# Variants of a minibinder against a dienelactone hydrolase family protein

The target is a dienelactone hydrolase family protein from Bacillales.

Target sequence: MKKNLIHEIRNEYNRIYVLGYSVGATTAWLCSEEKCDGVIGYYGSRIRDYLEINPKCPVLLFFPQQEKSFNVDELIASLNKKSNVYTKKFAGNHGFADPYSINFCEESSTQSFESMMKFIKDIHG

Starting binder sequence: MSEERRRRIYELILISEREDGIVILRLRVEGEGDEETAEEMLEILLELLREALRTRPRESREIRVRL

Predicted starting complex, target first:
Amino acid sequence: MKKNLIHEIRNEYNRIYVLGYSVGATTAWLCSEEKCDGVIGYYGSRIRDYLEINPKCPVLLFFPQQEKSFNVDELIASLNKKSNVYTKKFAGNHGFADPYSINFCEESSTQSFESMMKFIKDIHG
Amino acid sequence: MSEERRRRIYELILISEREDGIVILRLRVEGEGDEETAEEMLEILLELLREALRTRPRESREIRVRL
Repeated sequence: MKKNLIHEIRNEYNRIYVLGYSVGATTAWLCSEEKCDGVIGYYGSRIRDYLEINPKCPVLLFFPQQEKSFNVDELIASLNKKSNVYTKKFAGNHGFADPYSINFCEESSTQSFESMMKFIKDIHG
Repeated sequence: MSEERRRRIYELILISEREDGIVILRLRVEGEGDEETAEEMLEILLELLREALRTRPRESREIRVRL
């Protein structure tokens, strides 16, 4: 994995946040060891393959109640042992925040957006 | 009618703040695939991110790759 991605632009920006969905959430998770101000990930199921990552910035991860390929509660338990990692679970399935997905859930999408905005605001101080 | 011809869309969004505004980069990979192609999509997203950062963008933009 490339661990230099954010470091190349860090000095040009006051704040840097990385937000990803699904595989993009796993990408964002990998960026959390770099000098970014915050990472947000939606249903990053493959984060379970990269639990050796130790974030150097606050990370907020959103998961559905269940996933077909693994136990979400077990992943959340593993993630909650890490410094800087915060998790929240929402009703629905993988893709609950994607308005083009058959799994879209407006209530969960709205609630997770509000949680994300609070997370970013808290980092700003 | 093929059950393996499912379109998948993966997005990574970089939100960065400068003194003169907010820069939003949206990286999007779209293609036909299944759950087994997730590692390939991760590699593509990482390469798109590296290339986008190399240009040191000062304005918001969207980069799309269709497979």

All structures and binding outcomes described here come from prediction, and none has been measured.

## 1. p.Ile13Ala

This swap shortens Ile13, in the binder's first strand, which rests against target Leu19 and shares a backbone hydrogen bond with it. Predicted affinity following p.Ile13Ala turns out essentially unchanged, and the starting sequence remains the working design.

Ala13 loses the side-chain contact but keeps the hydrogen bond, while binder Glu17 gains a salt bridge to target Arg15. Backbone pairing probably matters more here than side-chain bulk.

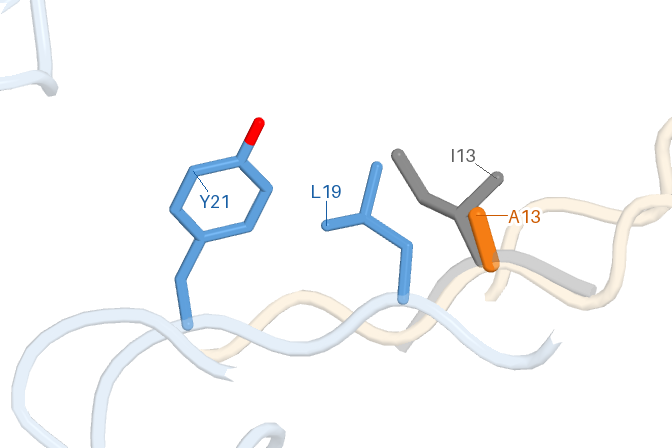
The p.Ile13Ala swap beside target Leu19 and Tyr21, with the old side chain in gray, the new one in orange and target residues in blue. Dashes in these pictures mark polar contacts in a single prediction; the text follows the consensus of the predictions, so the two can differ.

## 2. p.Glu11Asn/p.Glu17Thr

Both swaps lie in the first strand. Binder Glu11 pairs with the backbone of target Tyr21, and binder Glu17 with that of target Asn14 and Arg15. Relative to the working design, predicted binding deteriorates, and neither swap is kept.

The variant cannot be placed reliably on the target. Both new residues can still form backbone hydrogen bonds, so the original contacts do not explain the loss.

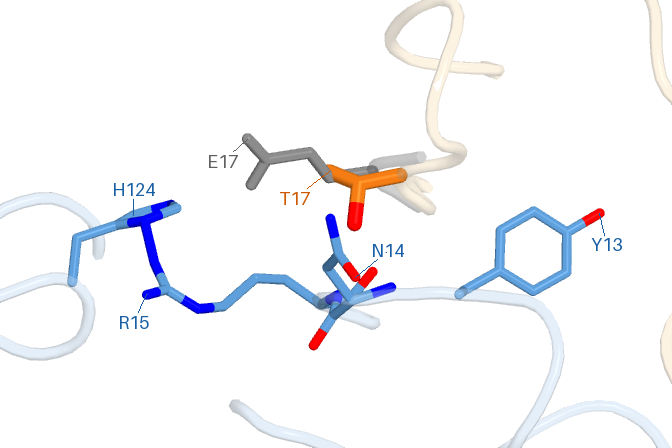
The p.Glu17Thr swap, overlaid on the working design's pose, with target Tyr13, Asn14, Arg15 and His124.

## 3. p.Arg56Gly

Arg56, in a binder loop, lies against target Glu12 and forms a salt bridge with it. It seems that p.Arg56Gly, when placed in the working design, is unfavorable to modelled binding, so arginine stays.

No dependable arrangement of the complex emerges. Glycine removes the charged side chain and may also loosen the loop, and either effect could contribute.

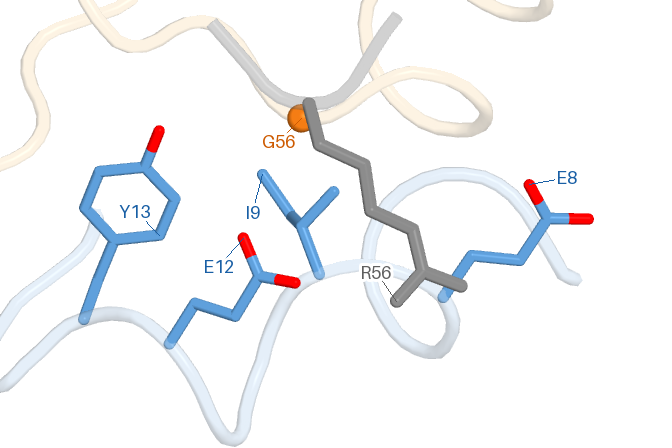
The p.Arg56Gly swap, overlaid on the working design's pose, with target Glu8, Ile9, Glu12 and Tyr13.

## 4. p.Leu45Asp/p.Pro57Tyr

Leu45, in the binder's first helix, contacts target Val23, while the backbone of binder loop residue Pro57 hydrogen-bonds to target Tyr13. The predicted outcome of the pair for engagement of the target is a loss, and it is set aside.

The new contacts are uncertain. A carboxylate beside a nonpolar valine is plausibly costly, but its effect cannot be separated from that of replacing the proline.

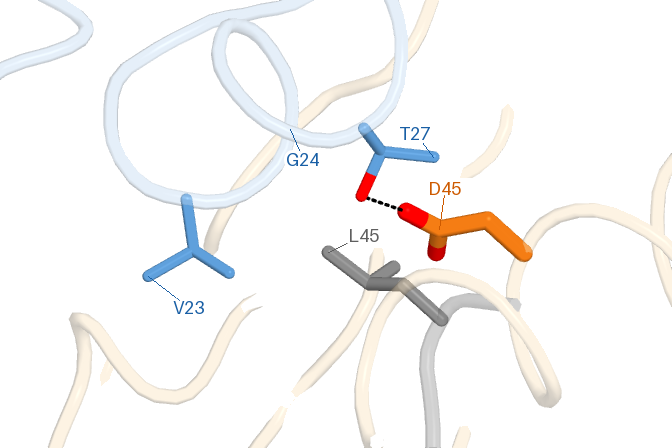
The p.Leu45Asp swap beside target Val23, Gly24 and Thr27.

## 5. p.Leu14Met/p.Glu19Ala

Binder strand residue Leu14 only grazes target Ile6, Ile9, Ile16, Tyr17 and Val18, and binder loop residue Glu19 just reaches target Asn14. Swap in methionine and alanine, respectively, and the design ends up a weaker predicted binder. Neither is retained.

The bound position is poorly defined, and such light original contacts do not reveal which swap is responsible.

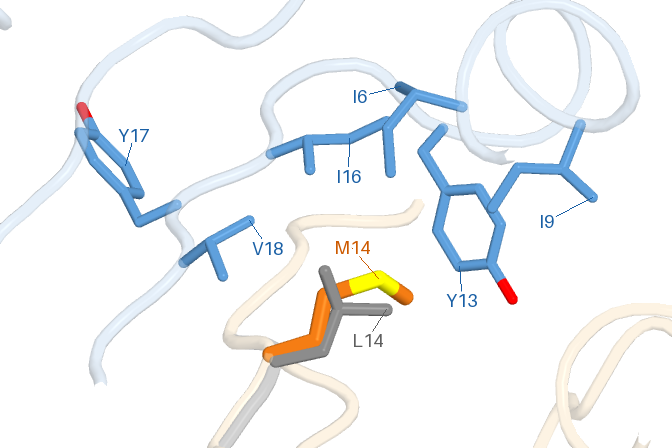
The p.Leu14Met swap among target Ile6, Ile9, Tyr13, Ile16, Tyr17 and Val18.

## 6. p.Ala38Pro

Ala38, in the binder's first helix, makes marginal contact with target Val23 and Arg46. The computed affinity of the p.Ala38Pro variant, set against the working design, comes out behind, and alanine stays.

The modelled interface is too uncertain to read. Proline lacks the amide hydrogen needed for helical hydrogen bonding, so it probably distorts a helix that faces the target.

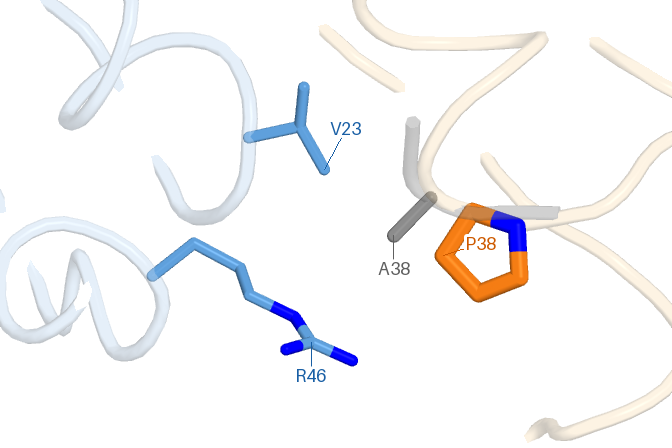
The p.Ala38Pro swap, overlaid on the working design's pose, with target Val23 and Arg46.

## 7. p.Leu45Ala

This design changes only binder Leu45, which sits against target Val23. Predicted affinity following p.Leu45Ala turns out lower, and leucine is retained.

No trustworthy placement is obtained. Because alanine suits a helix and adds no charge, the likely cause is lost nonpolar bulk, whether at the interface or within the binder's own fold.

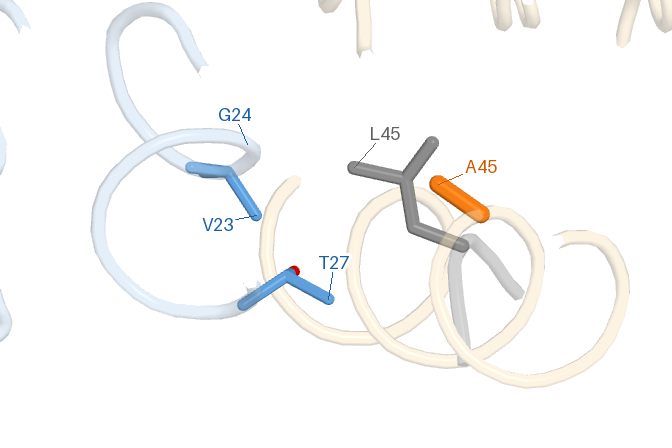
The p.Leu45Ala swap, overlaid on the working design's pose, with target Val23, Gly24 and Thr27.

## 8. p.Leu14Ser/p.Arg56Met

Binder Leu14 skims a largely nonpolar target patch around Ile16, and binder Arg56 forms the salt bridge to target Glu12. With both replaced, expected binding deteriorates relative to the working design, and the pair is dropped.

The variant has no well-defined binding mode. Methionine keeps length without charge, consistent with a role for the salt bridge, but a small polar residue at position 14 could equally be responsible.

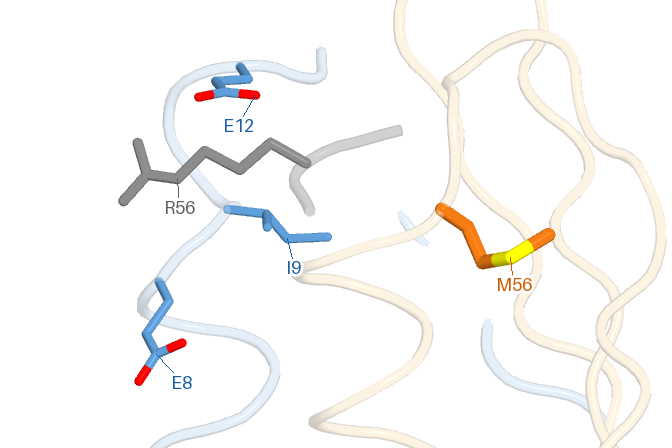
The p.Arg56Met swap, overlaid on the working design's pose, with target Glu8, Ile9 and Glu12.

## 9. p.Glu17Thr

Binder Glu17, which pairs with the backbone of target Asn14 and Arg15 and leans on the latter, is now changed alone. In the working design, p.Glu17Thr seems inconsequential for predicted binding, and it is not adopted.

Thr17 preserves these contacts and adds a hydrogen bond to the backbone of target Arg15. The negative charge thus appears dispensable, and the loss in design 2 probably reflects p.Glu11Asn or the combination.

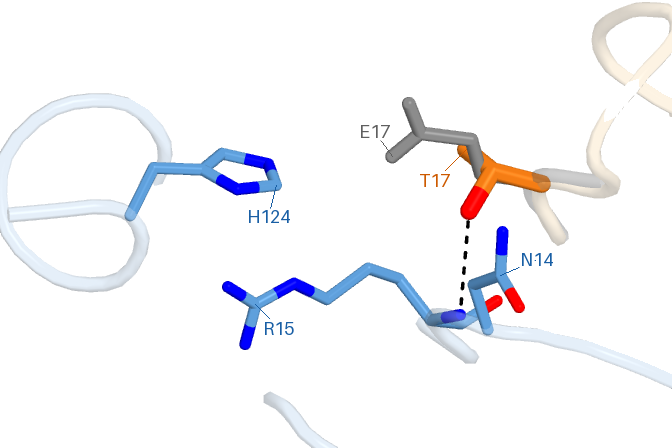
The p.Glu17Thr swap beside target Asn14, Arg15 and His124.

## 10. p.Leu45Phe/p.Arg50His

In the binder's first helix, Leu45 meets target Val23 and Arg50 meets target Leu5. The computed outcome of these swaps for target engagement is a loss, and the working design stands.

New contacts cannot be assigned with confidence. Phenylalanine may be too bulky, or histidine too short to reach target Leu5, but neither swap is isolated.

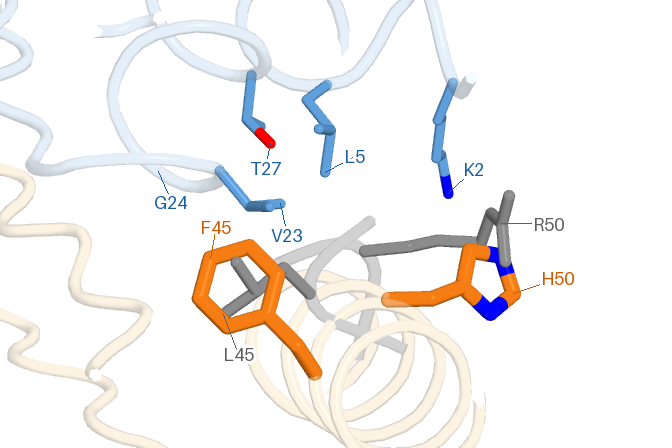
The p.Leu45Phe/p.Arg50His swaps with target Lys2, Leu5, Val23, Gly24 and Thr27.

## 11. p.Ser16Ala

Ser16, in the binder's first strand, lies against target Tyr13. Swap in alanine and the variant ends up a much stronger predicted binder, becoming the working design.

Ala16 still contacts target Tyr13. Elsewhere, binder Leu14 and Arg56 gain contacts with target Ile16 and Ile9, respectively, and binder Glu35 hydrogen-bonds to target Ser69, although binder Tyr10 and Leu42 lose some packing. Removing a hydroxyl from largely nonpolar surroundings plausibly lowers the cost of burying this position.

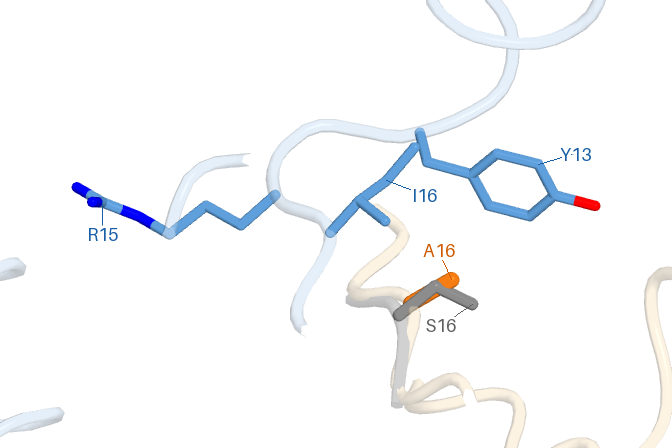
The p.Ser16Ala swap beside target Tyr13, Arg15 and Ile16.

## 12. p.Ala16Leu/p.Met41Val

Binder Ala16 contacts target Tyr13, while Met41, in the binder's first helix, only brushes target Val23. The predicted affinity of this variant, set against the working design, comes out ahead, and both swaps are carried forward.

Leu16 reaches target Ile16 as well as Tyr13, and Val41 settles against target Val23. Each swap adds nonpolar contact that could explain the gain, so neither can take sole credit.

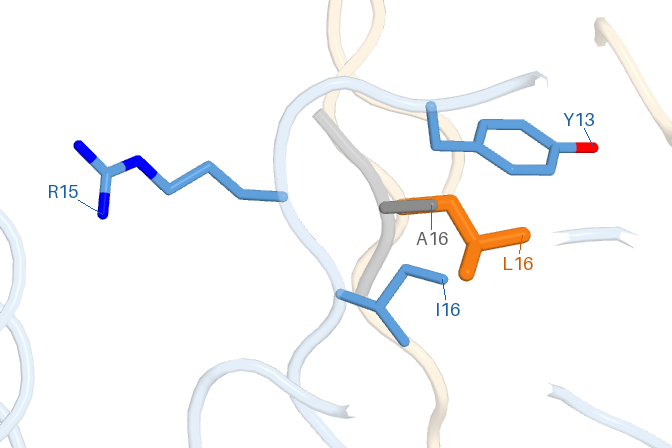
The p.Ala16Leu swap beside target Tyr13, Arg15 and Ile16.

## 13. p.Leu14Met/p.Leu49Met

Binder Leu14 now lightly touches target Tyr17 and Val18, and binder helix residue Leu49 contacts target Leu5. Modelled affinity following the two swaps turns out about the same, and both leucines stay.

Met14 remains loosely engaged, while Met49 shifts to target Cys31, apparently trading one nonpolar contact for another. Tolerance of Met14 hints that p.Glu19Ala contributes to the loss in design 5, although the backgrounds differ.

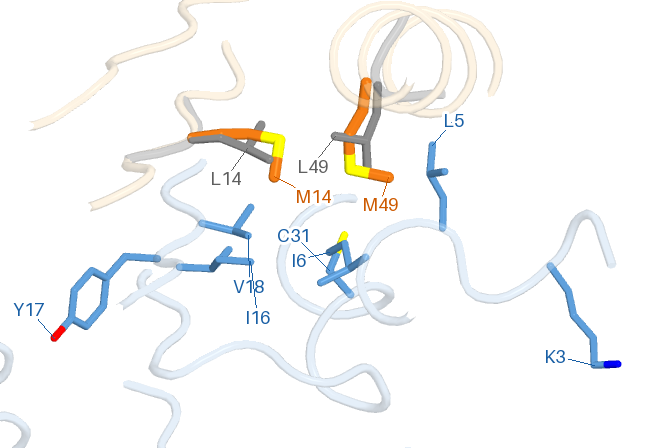
The p.Leu14Met/p.Leu49Met swaps with target Leu5, Ile6, Ile16, Tyr17, Val18 and Cys31.

## 14. p.Leu16Ile

Binder Leu16, which spans target Tyr13 and Ile16, is exchanged for its isomer. Relative to the working design, predicted binding deteriorates, so leucine is kept.

The new isoleucine holds on to target Tyr13 but loses target Ile16, and binder Arg18 no longer lies against target Tyr13. Branching next to the backbone probably gives the side chain a less suitable shape for reaching both residues.

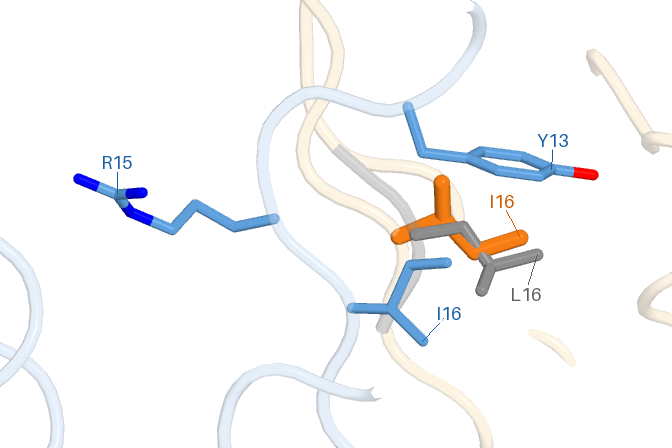
The p.Leu16Ile swap beside target Tyr13, Arg15 and Ile16.

## 15. p.Leu16Met

Here methionine replaces binder Leu16 next to target Tyr13 and Ile16. It seems that p.Leu16Met, when placed in the working design, is inconsequential for computed binding, and leucine remains.

Met16 keeps both contacts, and binder Glu17 gains a salt bridge to target Arg15. Together with design 14, this suggests that position 16 benefits from a nonpolar side chain able to reach target Ile16.

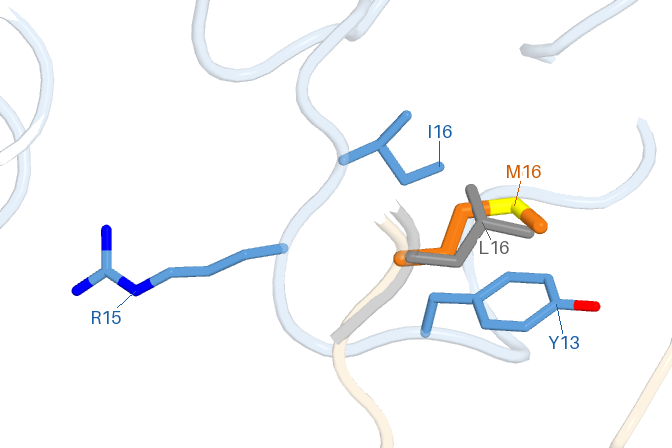
The p.Leu16Met swap beside target Tyr13, Arg15 and Ile16.

## 16. p.Ile15Val

Binder Ile15 shares a backbone hydrogen bond with target Tyr17. The predicted outcome of p.Ile15Val for target engagement is no appreciable change, and isoleucine stays.

Val15 makes the same bond, and the other contacts are undisturbed. Both residues suit a strand, which is probably what this backbone interaction needs.

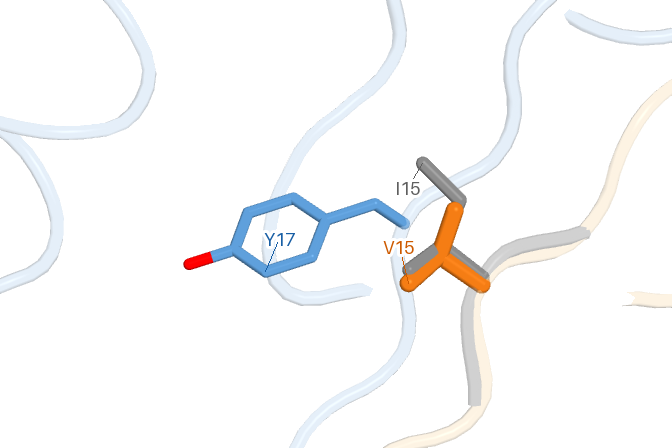
The p.Ile15Val swap beside target Tyr17.

## 17. p.Leu49Val

Leu49, in the binder's first helix, rests against target Leu5. Swap in valine and the variant is expected to bind much like the working design, which stays as it is.

The shorter Val49 only grazes target Leu5. Binder Arg50 and Leu53 also contact that residue, which may explain why position 49 accepts both valine and methionine.

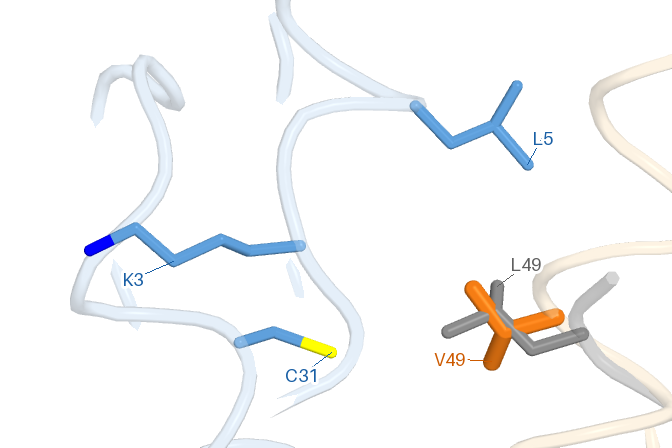
The p.Leu49Val swap beside target Lys3, Leu5 and Cys31.

## Final design and target preferences

The best overall is design 12, which carries p.Ser16Leu/p.Met41Val relative to the start. It is predicted to bind far better than the starting sequence, and its interface is modelled with confidence.

Final binder sequence: MSEERRRRIYELILILEREDGIVILRLRVEGEGDEETAEEVLEILLELLREALRTRPRESREIRVRL

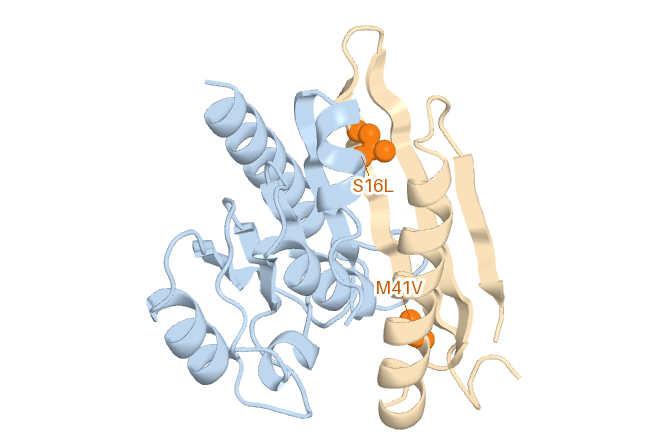
The whole final complex, with the target in pale blue, the binder in pale orange and side chains that differ from the start as orange spheres.

The predictions favor a binder strand that pairs with the target strand running from Asn14 to Tyr21. Binder positions 11, 13, 15 and 17 supply the backbone hydrogen bonds. The last three accept alanine, valine and threonine, respectively, whereas Glu11 is more safely retained. Binder Tyr10 and Leu12 add side-chain packing around target Val23 and Thr27. The clearest preference is at binder position 16, where leucine or methionine reaches both target Tyr13 and Ile16, and where serine and isoleucine are disfavored.

The predictions also favor an intact binder helix with a nonpolar face. Its Val41, Leu42, Leu45 and Leu46 cover the target patch at Val23 and Thr27, while binder Leu49, Arg50 and Leu53 meet target Leu5. Binder Leu45 is worth keeping, as is binder Arg56 beside target Ile9 and Glu12, because every design that replaces either loses predicted binding. The predictions argue against proline at binder position 38 and against trimming positions 45 or 56. Less certainly, since the evidence comes from paired swaps, they also disfavor a charged or aromatic residue at binder position 45 and a small polar one at position 14.